# Reading a nanobody interface, mutation by mutation

The target is a PIN domain-containing protein from Actinomycetota: MRGQEAEPRVLLSVVLSDANILFPRVLRDYVLYAMAHQLIRVSWSREILHEAVEHLIDKVEGFDDAAGERLVRAMNGTFPHSQVDLTAEAMAAVADFTLIDEDDRHVIAAAVAADATILCSDDRKGFPPEVMEALGIEWVTSDAMLCTLVEEAPETMLKVHRSAVSRLRGATDASTIAALRGAKAERTADLMEILLQQS

The starting binder is a nanobody (VHH): QLQLQESGPGLVKPSETLSLTCTVSGGSISILFGRWGWIRQPPGKGLEWIGHIYVNGFAIYEPSLENRVTISVDTSKNQFSLKLSSVTAADTAVYYCARIRYEGYVDHRGQGTLVTVSS

A model of the two together, with the target as the first chain:
């Protein structure tokens, strides 16, 4: 019952997750377990989740359409409030912005539809600062977001890490930290390594 | 087992609208992953991407064509379509419908249909 005042809690923010956050297993696990611990609220659209699955089918040997359908069902079943629909209003709100890649427009529209204040994506060029400012949405990388969670809720993020290790066969603390580095969440990996040594 | 088949007129008059339909069989476009798109090959030239559409209706087009092109999807018929307005002889090509994956590669494609723009 007490724990909120002894450790800074990350205020619930609605985060719209791009596909490149959901594709790498370690990032997906950290984000989803953090949501299960109520540190953040993460949303995605059908299109975003399907793009993440397409990456898995393309890049992960043995991951096929059936595995993708099971993953989609599991994520939406576990977090039934996370999927947002791209509404005509949300698409209209983003229709007139100039983007480098038109394939990113639906992600920005999903953030609007979710009433998100944060858009999490590792695409450094897809979300121009002037567009994000106009919409009142902060773009953050996976590493920046996860670092904030670790700094504000280290005990909970240790539980998140332990879940990621225990729920993946053959995973260890070391292999999970290496996976974070491979996914470019390097500062997060450094912080988690320190926390694991102190616990 | 997934199959895509183009249909539509093979001859279109200049200034009119080219209209093609792709019928998908062996799977449902509302369930399958990917984007649904059109590519073409003008005589003696390489393949040109025209555009693609997500099942929710969001479409992305080749910039040089975007003012003349519309791609739409009809999930109830398991079809998607191409309309290209104000055609000229430069639009004569073999047109293919395709399932386009995230990185832009085509994993399924129709046999192609020749469309000739001629008066």
């Amino acid at each position: 019952m007490r724990g909120q005042e002894a450790e800074p809690r990350v205020l619930l923010s609605v985060v719209l997750s791009d596909a490149n956050i959901l594709f790498p297993r370690v990032l997906r696990d950290y984000v989803l377990y953090a949501m299960a611990h109520q540190l953040i609220r993460v949303s995605w659209s059908r299109e975003i989740l399907h793009e993440a699955v397409e990456h898995l089918i393309d890049k992960v040997e043995g991951f096929d359409d059936a595995a993708g359908e099971r993953l989609v069902r599991a994520m939406n079943g576990t977090f039934p409030h996370s999927q947002v629909d791209l509404t005509a209003e949300a698409m209209a709100a983003v229709a007139d912005f100039t983007l480098i890649d038109e394939d990113d427009r639906h992600v920005i529209a999903a953030a609007v539809a979710a009433d998100a204040t944060i858009l999490c994506s590792d695409d450094r060029k897809g979300f121009p600062p002037e567009v994000m400012e106009a919409l009142g949405i902060e773009w953050v990388t996976s590493d920046a977001m996860l670092c904030t969670l670790v700094e504000e809720a280290p005990e909970t993020m240790l539980k998140v890490h332990r879940s990621a290790v225990s729920r993946l066969r053959g995973a260890t603390d070391a292999s999970t930290i290496a996976a974070l580095r491979g996914a470019k969440a390097e500062r997060t990996a450094d912080l988690m390594e320190i926390l694991l040594q102190q616990s | 087992q997934l199959q895509l088949q183009e249909s539509g007129p093979g001859l279109v008059k200049p200034s009119e609208t080219l209209s093609l339909t792709c019928t998908v069989s062996g799977g449902s476009i509302s369930i399958l992953f990917g984007r649904w798109g059109w590519i073409r090959q003008p005589p003696g030239k390489g393949l040109e991407w025209i555009g693609h559409i997500y099942v929710n209706g969001f479409a992305i087009y080749e910039p040089s064509l975007e003012n003349r092109v519309t791609i739409s999807v009809d999930t109830s018929k398991n079809q998607f379509s191409l309309k290209l307005s104000s055609v000229t002889a430069a639009d004569t090509a073999v047109y293919y419908c395709a399932r386009i994956r995230y990185e832009g590669y085509v994993d399924h494609r129709g046999q192609g249909t020749l469309v000739t723009v001629s008066s």

The site on the target is mostly helical. It takes in R46, E47, H50, V53, E54, H55, I57, D58 and K59, continues through D65, G68, E69 and V72, and extends to M91, E102, D103, H106 and the loop residue L86.

Nothing here comes from measurement: every structure and every outcome is computed. Each step ranks a variant against the current lead, the best design up to that point. Residues are numbered sequentially along each chain, not by an antibody scheme, and CDR1, CDR2 and CDR3 are the nanobody's binding loops.

## Step 1: Y54R

Does binding get better or worse with Y54R? Worse, according to the prediction. The mutation trades an aromatic ring in CDR2 for a flexible, positively charged side chain. Neither the starting design nor the variant can be placed reliably on the target, so no contact explains the drop. The binder keeps Y54.

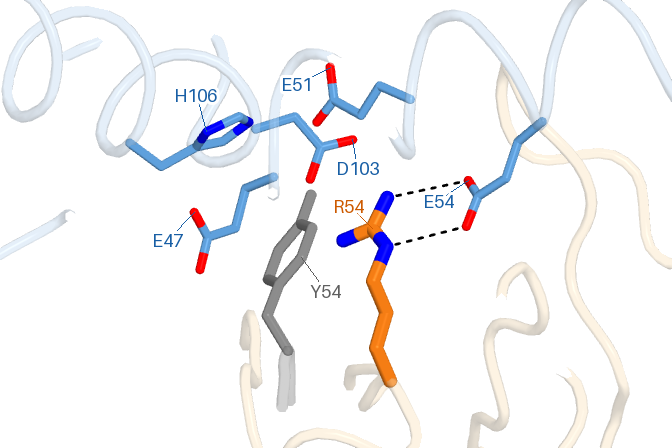
Y54R in close-up, with the old side chain in gray, the new one in orange, and target residues E47, E51, E54, D103 and H106 in blue. Only one of the repeated predictions is pictured each time, with dashes for its possible hydrogen bonds; only those that persist from model to model count as bonds in the text.

## Step 2: R99N

Does the R99N variant bind more or less avidly than the current lead? It is predicted to bind less avidly. Asparagine shortens this CDR3 side chain and removes its charge, but the binding mode is uncertain both before and after, leaving the cause open. R99 stays.

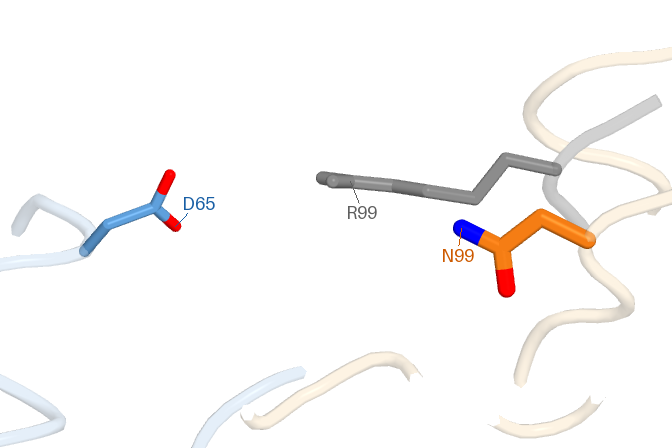
The binder's R99N mutation, shown with target residue D65.

## Step 3: G34P

Should G34P bind worse than the current lead? Yes, that is the prediction, and glycine remains. Proline restricts the backbone and removes an amide hydrogen, which CDR1 may tolerate poorly. Without a dependable model of either complex, that is only a guess.

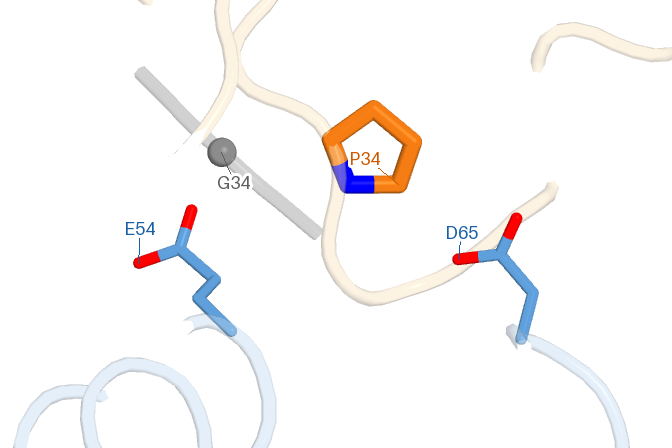
G34P on the binder, with target residues E54 and D65.

## Step 4: V55W+R99H+Y105E

Does V55W+R99H+Y105E improve recognition of the target? No, predicted recognition worsens, and the set is dropped. CDR2 gains a bulky ring, while CDR3 loses a positive charge and gains a negative one. There are still no trustworthy contacts to compare, and no single mutation can be blamed.

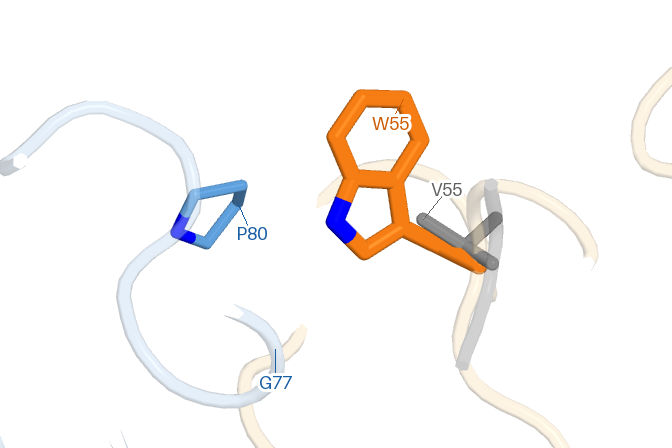
V55W with target residues G77 and P80, the old binder laid onto the new pose.

## Step 5: Y102R

What is the impact of Y102R on binding? Negative, as modelled. Arginine replaces a CDR3 tyrosine, giving up a ring and a hydroxyl for a charge. The nanobody's position remains unresolved, so there is no structural explanation. Y102 is retained.

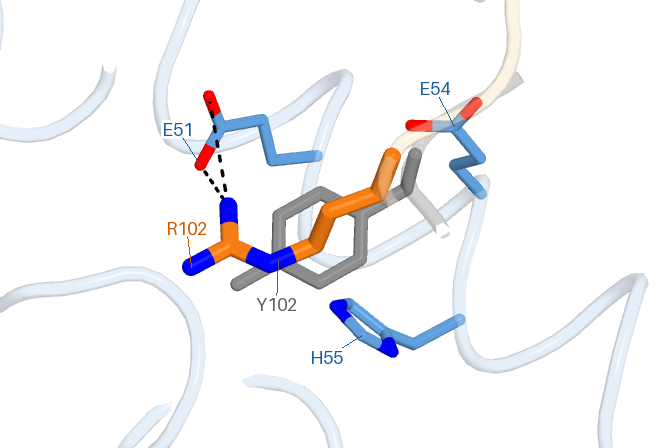
The binder's Y102R mutation, with target residues E51, E54 and H55.

## Step 6: S30D

Where does S30D land relative to the current lead? Below it in the predicted ranking. A small, neutral CDR1 residue becomes acidic, and neither version docks convincingly enough to show why that hurts. Serine stays.

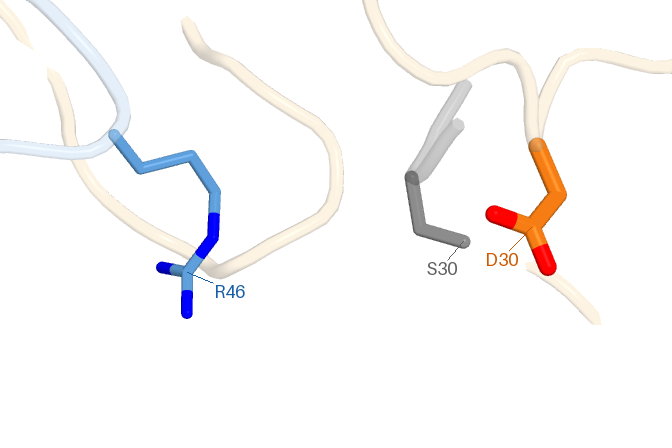
S30D on the binder, shown with target residue R46.

## Step 7: R101E

Is binding better or worse with R101E? It is expected to be worse, so the starting design remains the lead. Turning a positive CDR3 residue negative could be unhelpful against a site with so many acidic residues, although no reliable contacts back that up.

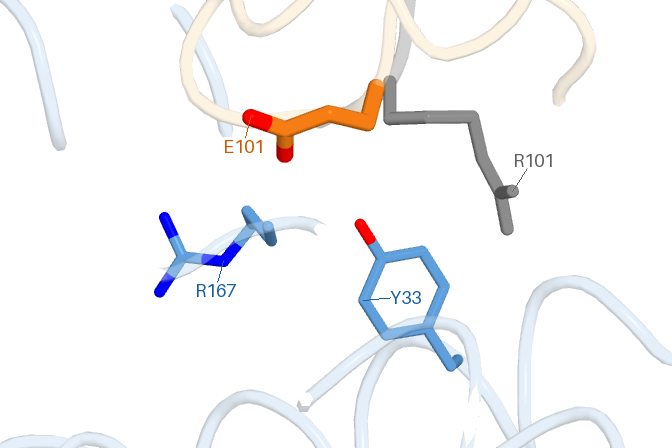
R101E with target residues Y33 and R167, the old binder laid onto the new pose.

## Step 8: G104R

Does G104R make the nanobody bind more or less avidly? Far more avidly, by prediction. The complex now has a credible arrangement, in which the new CDR3 arginine forms a salt bridge with the target's D103.

Glycine has no side chain to offer that carboxylate, whereas arginine brings both reach and the opposite charge. Placement seems to matter, since arginines at binder positions 54 and 102 did not help. The G104R variant becomes the current lead.

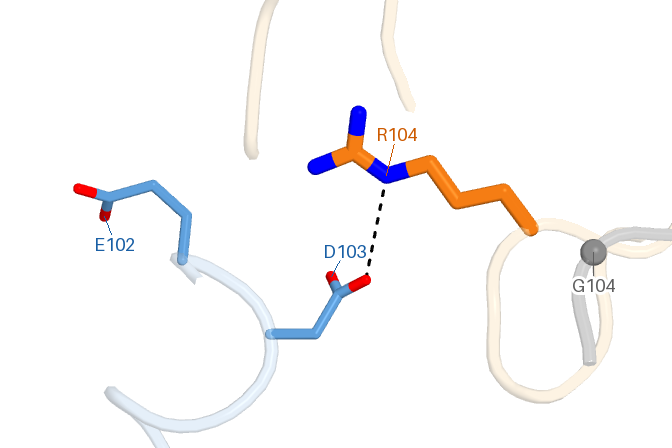
The binder's G104R mutation, with target residues E102 and D103.

## Step 9: S30E

Should S30E bind worse than the current lead? No, it is predicted to bind about as well. Serine and glutamate at this CDR1 position both make a backbone hydrogen bond to the target's R46. Such a bond need not depend on the side chain, which may explain the tie. The lead keeps S30.

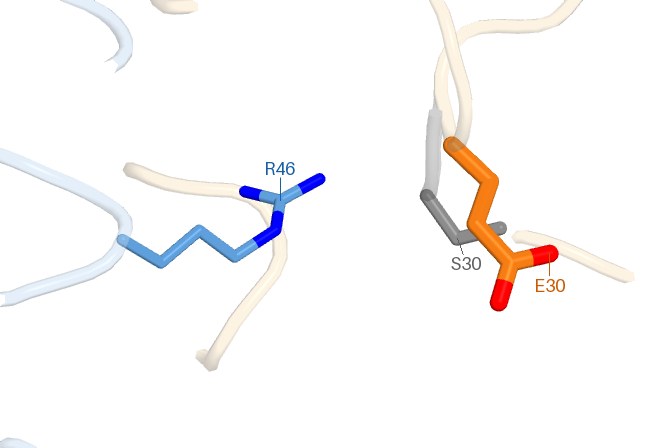
S30E on the binder, shown with target residue R46.

## Step 10: V55D

Does V55D improve recognition? No, computed recognition worsens sharply. In the lead, this CDR2 valine only grazes the target's R46. With aspartate, the nanobody no longer has a well-defined placement.

An acid near an arginine might look attractive, and losing so light a contact hardly explains the fall. Perhaps valine supports the loop's shape, or the added negative charge suits the wider site poorly. V55 stays.

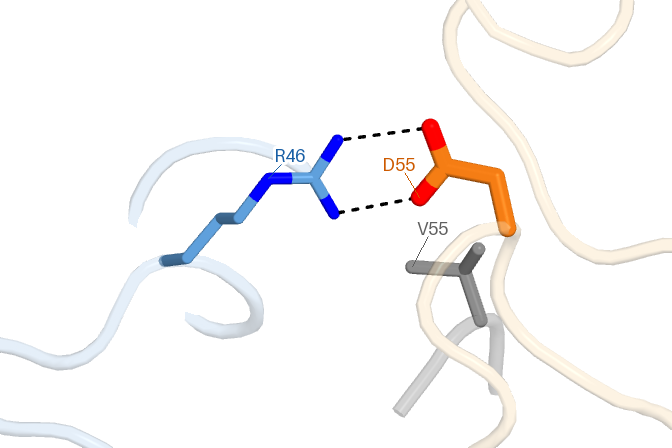
The binder's V55D mutation, with target residue R46.

## Step 11: I31S+R35L+V55I

How does I31S+R35L+V55I affect binding? The predicted effect is strongly negative, and the lead is unchanged. Beforehand, I31 in CDR1 brushes the target's R46, H50 and E69, and V55 in CDR2 brushes R46. The binder's R35, also in CDR1, forms a salt bridge with the target's E54.

The variant cannot be positioned with confidence. Leucine cannot make that salt bridge, so R35L is a plausible suspect, but this step does not isolate it.

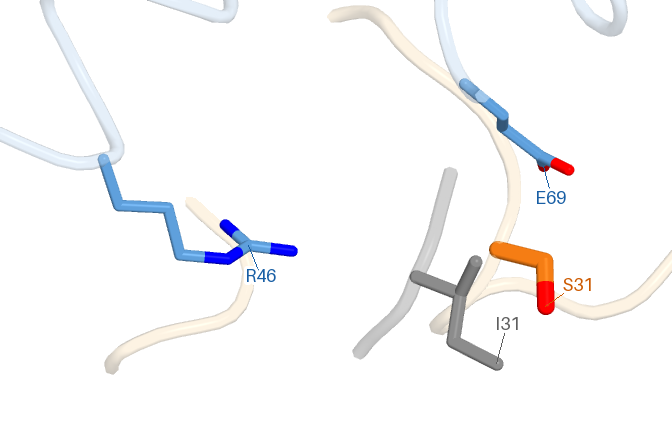
I31S on the binder, with target residues R46 and E69.

## Step 12: F58L

Where does F58L rank against the current lead? Far above it in the predictions, so it is carried forward. Phenylalanine at this CDR2 position rests against the target's L86, A88 and M91. The smaller leucine, still a hydrophobic match for methionine, keeps only M91.

Elsewhere, the binder's R101 gains packing against the target's D58, and its Y102 against the target's F23. Less promisingly, the binder's D107 approaches the like-charged D58, and S30 loses its backbone bond to the target's R46. The contacts at position 58 alone do not explain the gain, which may come from a shift in how the whole nanobody sits.

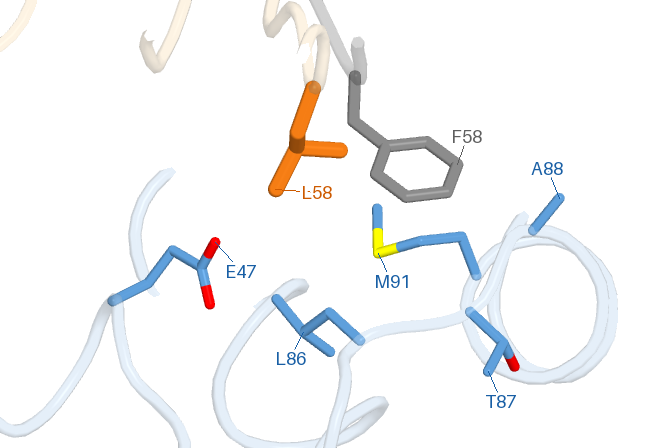
F58L on the binder, with target residues E47, L86, T87, A88 and M91.

## Step 13: I31S+L58F+Y105K

Does binding get better or worse with I31S+L58F+Y105K? Better, as predicted, and this variant takes the lead. In CDR3, K105 lies against the target's D58 as tyrosine did, but adds a salt bridge to it, while coming close to the target's positive K59. In CDR1, position 31 exchanges a faint contact with the target's E69 for faint ones with R46 and H50. Position 58 returns to phenylalanine and still meets the target's M91.

The binder's S30 also regains its bond to the target's R46, I60 gains packing against the target's D103, and R101 leaves the target's D58 for a salt bridge with D65. The binder's Y54 loses a hydrogen bond to the target's E51.

The lysine's charge pairing is an appealing explanation, but the credit belongs to the set. It includes I31S, part of a losing combination in step 11, and undoes the winning mutation of step 12, so context may matter.

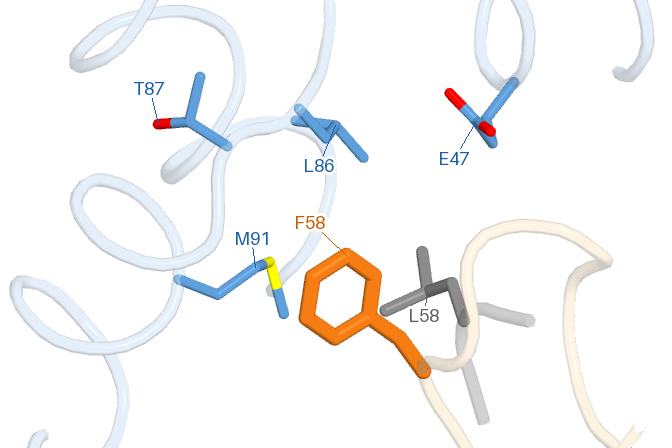
L58F on the binder, with target residues E47, L86, T87 and M91.

## Step 14: F33Y+Y54Q+I60R

Does F33Y+Y54Q+I60R bind more or less avidly than the current lead? Far less avidly, in the modelling, and it is set aside. In the lead, F33 of CDR1 nestles among the target's H50, V53, I57, D65, G68, E69 and V72. In CDR2, Y54 lies against the target's E47, and I60 against its E102 and D103.

The variant has no dependable binding mode. All three mutations make packing residues more polar, and a hydroxyl may be awkward in the partly hydrophobic pocket around F33. Whatever arginine might gain from the nearby acids, it does not rescue the combination.

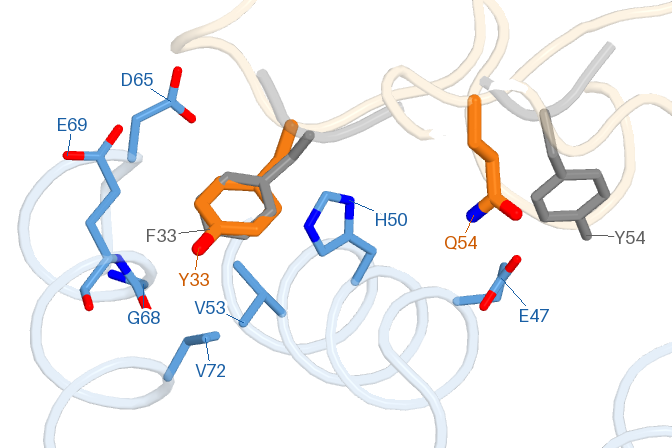
F33Y and Y54Q on the binder, with target residues including E47, H50, V53, D65 and V72.

## Step 15: F33W+Y54F+N56S

Should F33W+Y54F+N56S bind worse than the current lead? Yes, it is predicted to be much worse, and none of it is kept. Tryptophan at position 33 retains the target's H50, V53, I57 and D65, adding packing with E54 and a hydrogen bond to D65, but it loses G68, E69 and V72. In CDR2, F54 meets the target's H106 as well as E47, and S56 preserves asparagine's hydrogen bond to E47.

Other contacts shift too. The binder's R35 gains a salt bridge with the target's E51, F58 reaches the target's R105, and K105 is no longer close to the target's K59. The binder's R101 switches its salt bridge from D65 back to D58, and Y102 loses its hydrogen bond to the target's H55. One reading is that the larger ring fits the pocket poorly and displaces its neighbors, though the CDR2 mutations may contribute.

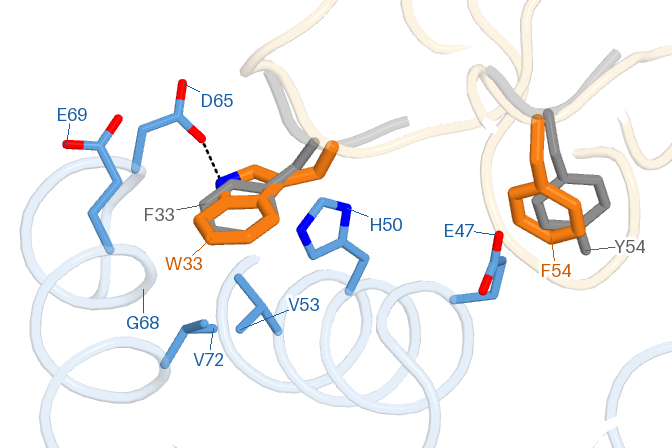
F33W and Y54F on the binder, with target residues including E47, H50, D65, G68 and V72.

## Step 16: F58I+R101S+Y102I

Does F58I+R101S+Y102I improve recognition? No, predicted recognition falls steeply, and the lead stands. In CDR2, I58 keeps the target's M91 and adds L86. In CDR3, the short S101 loses arginine's salt bridge with the target's D65 and most of its contact with E54. I102 preserves the backbone bond to the target's E54 and the packing against E54, H55 and D58, but loses the hydrogen bond to H55.

The binder's F33 also parts from the target's I57. New hydrogen bonds from the binder's Y54 to E51 and H106, and a salt bridge from its R99 to D65, apparently fail to compensate. The lost CDR3 polar contacts are reasonable suspects, but their effects cannot be separated here.

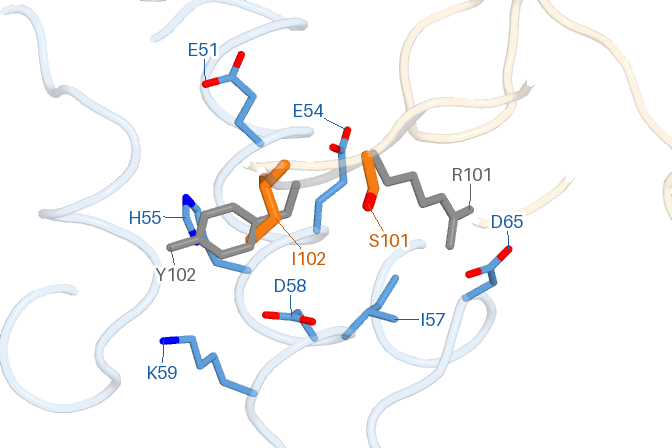
Y102I and R101S on the binder, with target residues including E54, H55, D58 and D65.

## Step 17: Y102F

What does Y102F do to binding? Its computed impact is strongly negative, so tyrosine stays. Phenylalanine keeps the backbone bond to the target's E54 and still lies against H55 and D58, but the hydrogen bond to H55 and the packing with E54 disappear. Again, the binder's Y54 gains hydrogen bonds to the target's E51 and H106, while F33 loses the target's I57.

The only chemical difference is a hydroxyl, which suggests that its bond to histidine helps hold CDR3 in place. That fits steps 15 and 16, where the same bond is lost, and neither arginine nor isoleucine at this position appears in an improved design.

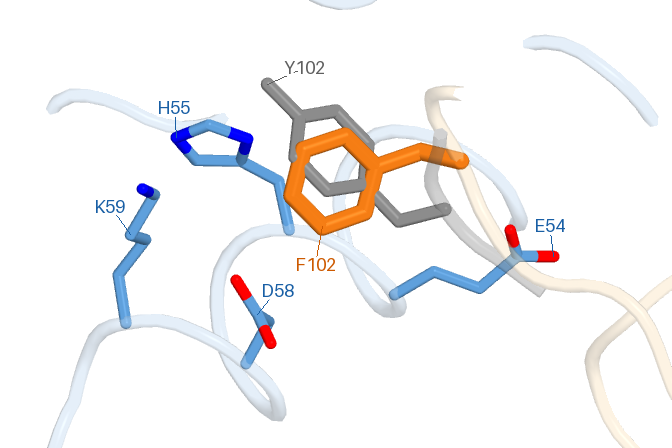
Y102F on the binder, with target residues E54, H55, D58 and K59.

## The best design

The lead from step 13 finishes on top: QLQLQESGPGLVKPSETLSLTCTVSGGSISSLFGRWGWIRQPPGKGLEWIGHIYVNGFAIYEPSLENRVTISVDTSKNQFSLKLSSVTAADTAVYYCARIRYERKVDHRGQGTLVTVSS

It differs from the start by I31S+G104R+Y105K, with position 58 back at phenylalanine. It ranks far above the starting design, and its interface is predicted with confidence.

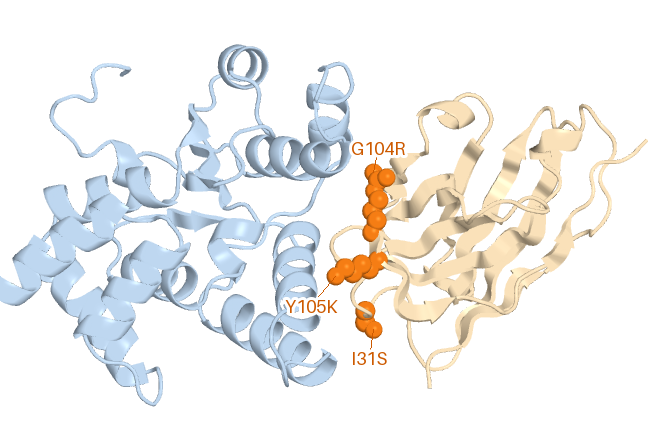
The whole final complex, with the target in pale blue, the binder in pale orange, and side chains that differ from the start as orange spheres.

## What this target wants from a binder

The predictions favor positive side chains placed where they can pair with the target's acids: binder R35 with E54, R101 with D65, R104 with D103, and K105 with D58. The evidence is clearest for R104, which brings a large gain by itself.

They also favor particular aromatic residues. Binder position 102 calls for tyrosine, with its hydroxyl bonded to the target's H55. Phenylalanine at position 33 fills the pocket around the target's V53, I57 and V72. Tyrosine and tryptophan both fare badly there, though each is tested only alongside other mutations.

In support, the binder's Y54 and N56 engage the target's E47, I60 packs against its E102 and D103, and a hydrophobic residue at position 58, leucine or phenylalanine, covers its M91. The binder's S30 and G34 supply backbone hydrogen bonds to the target's R46 and E54, respectively.

The predictions argue against adding arginine indiscriminately, putting proline at binder position 34, or removing the hydroxyl at 102. New acidic residues also look like a poor bet: no variant that adds one improves on its lead, and aspartate at position 55 is especially costly.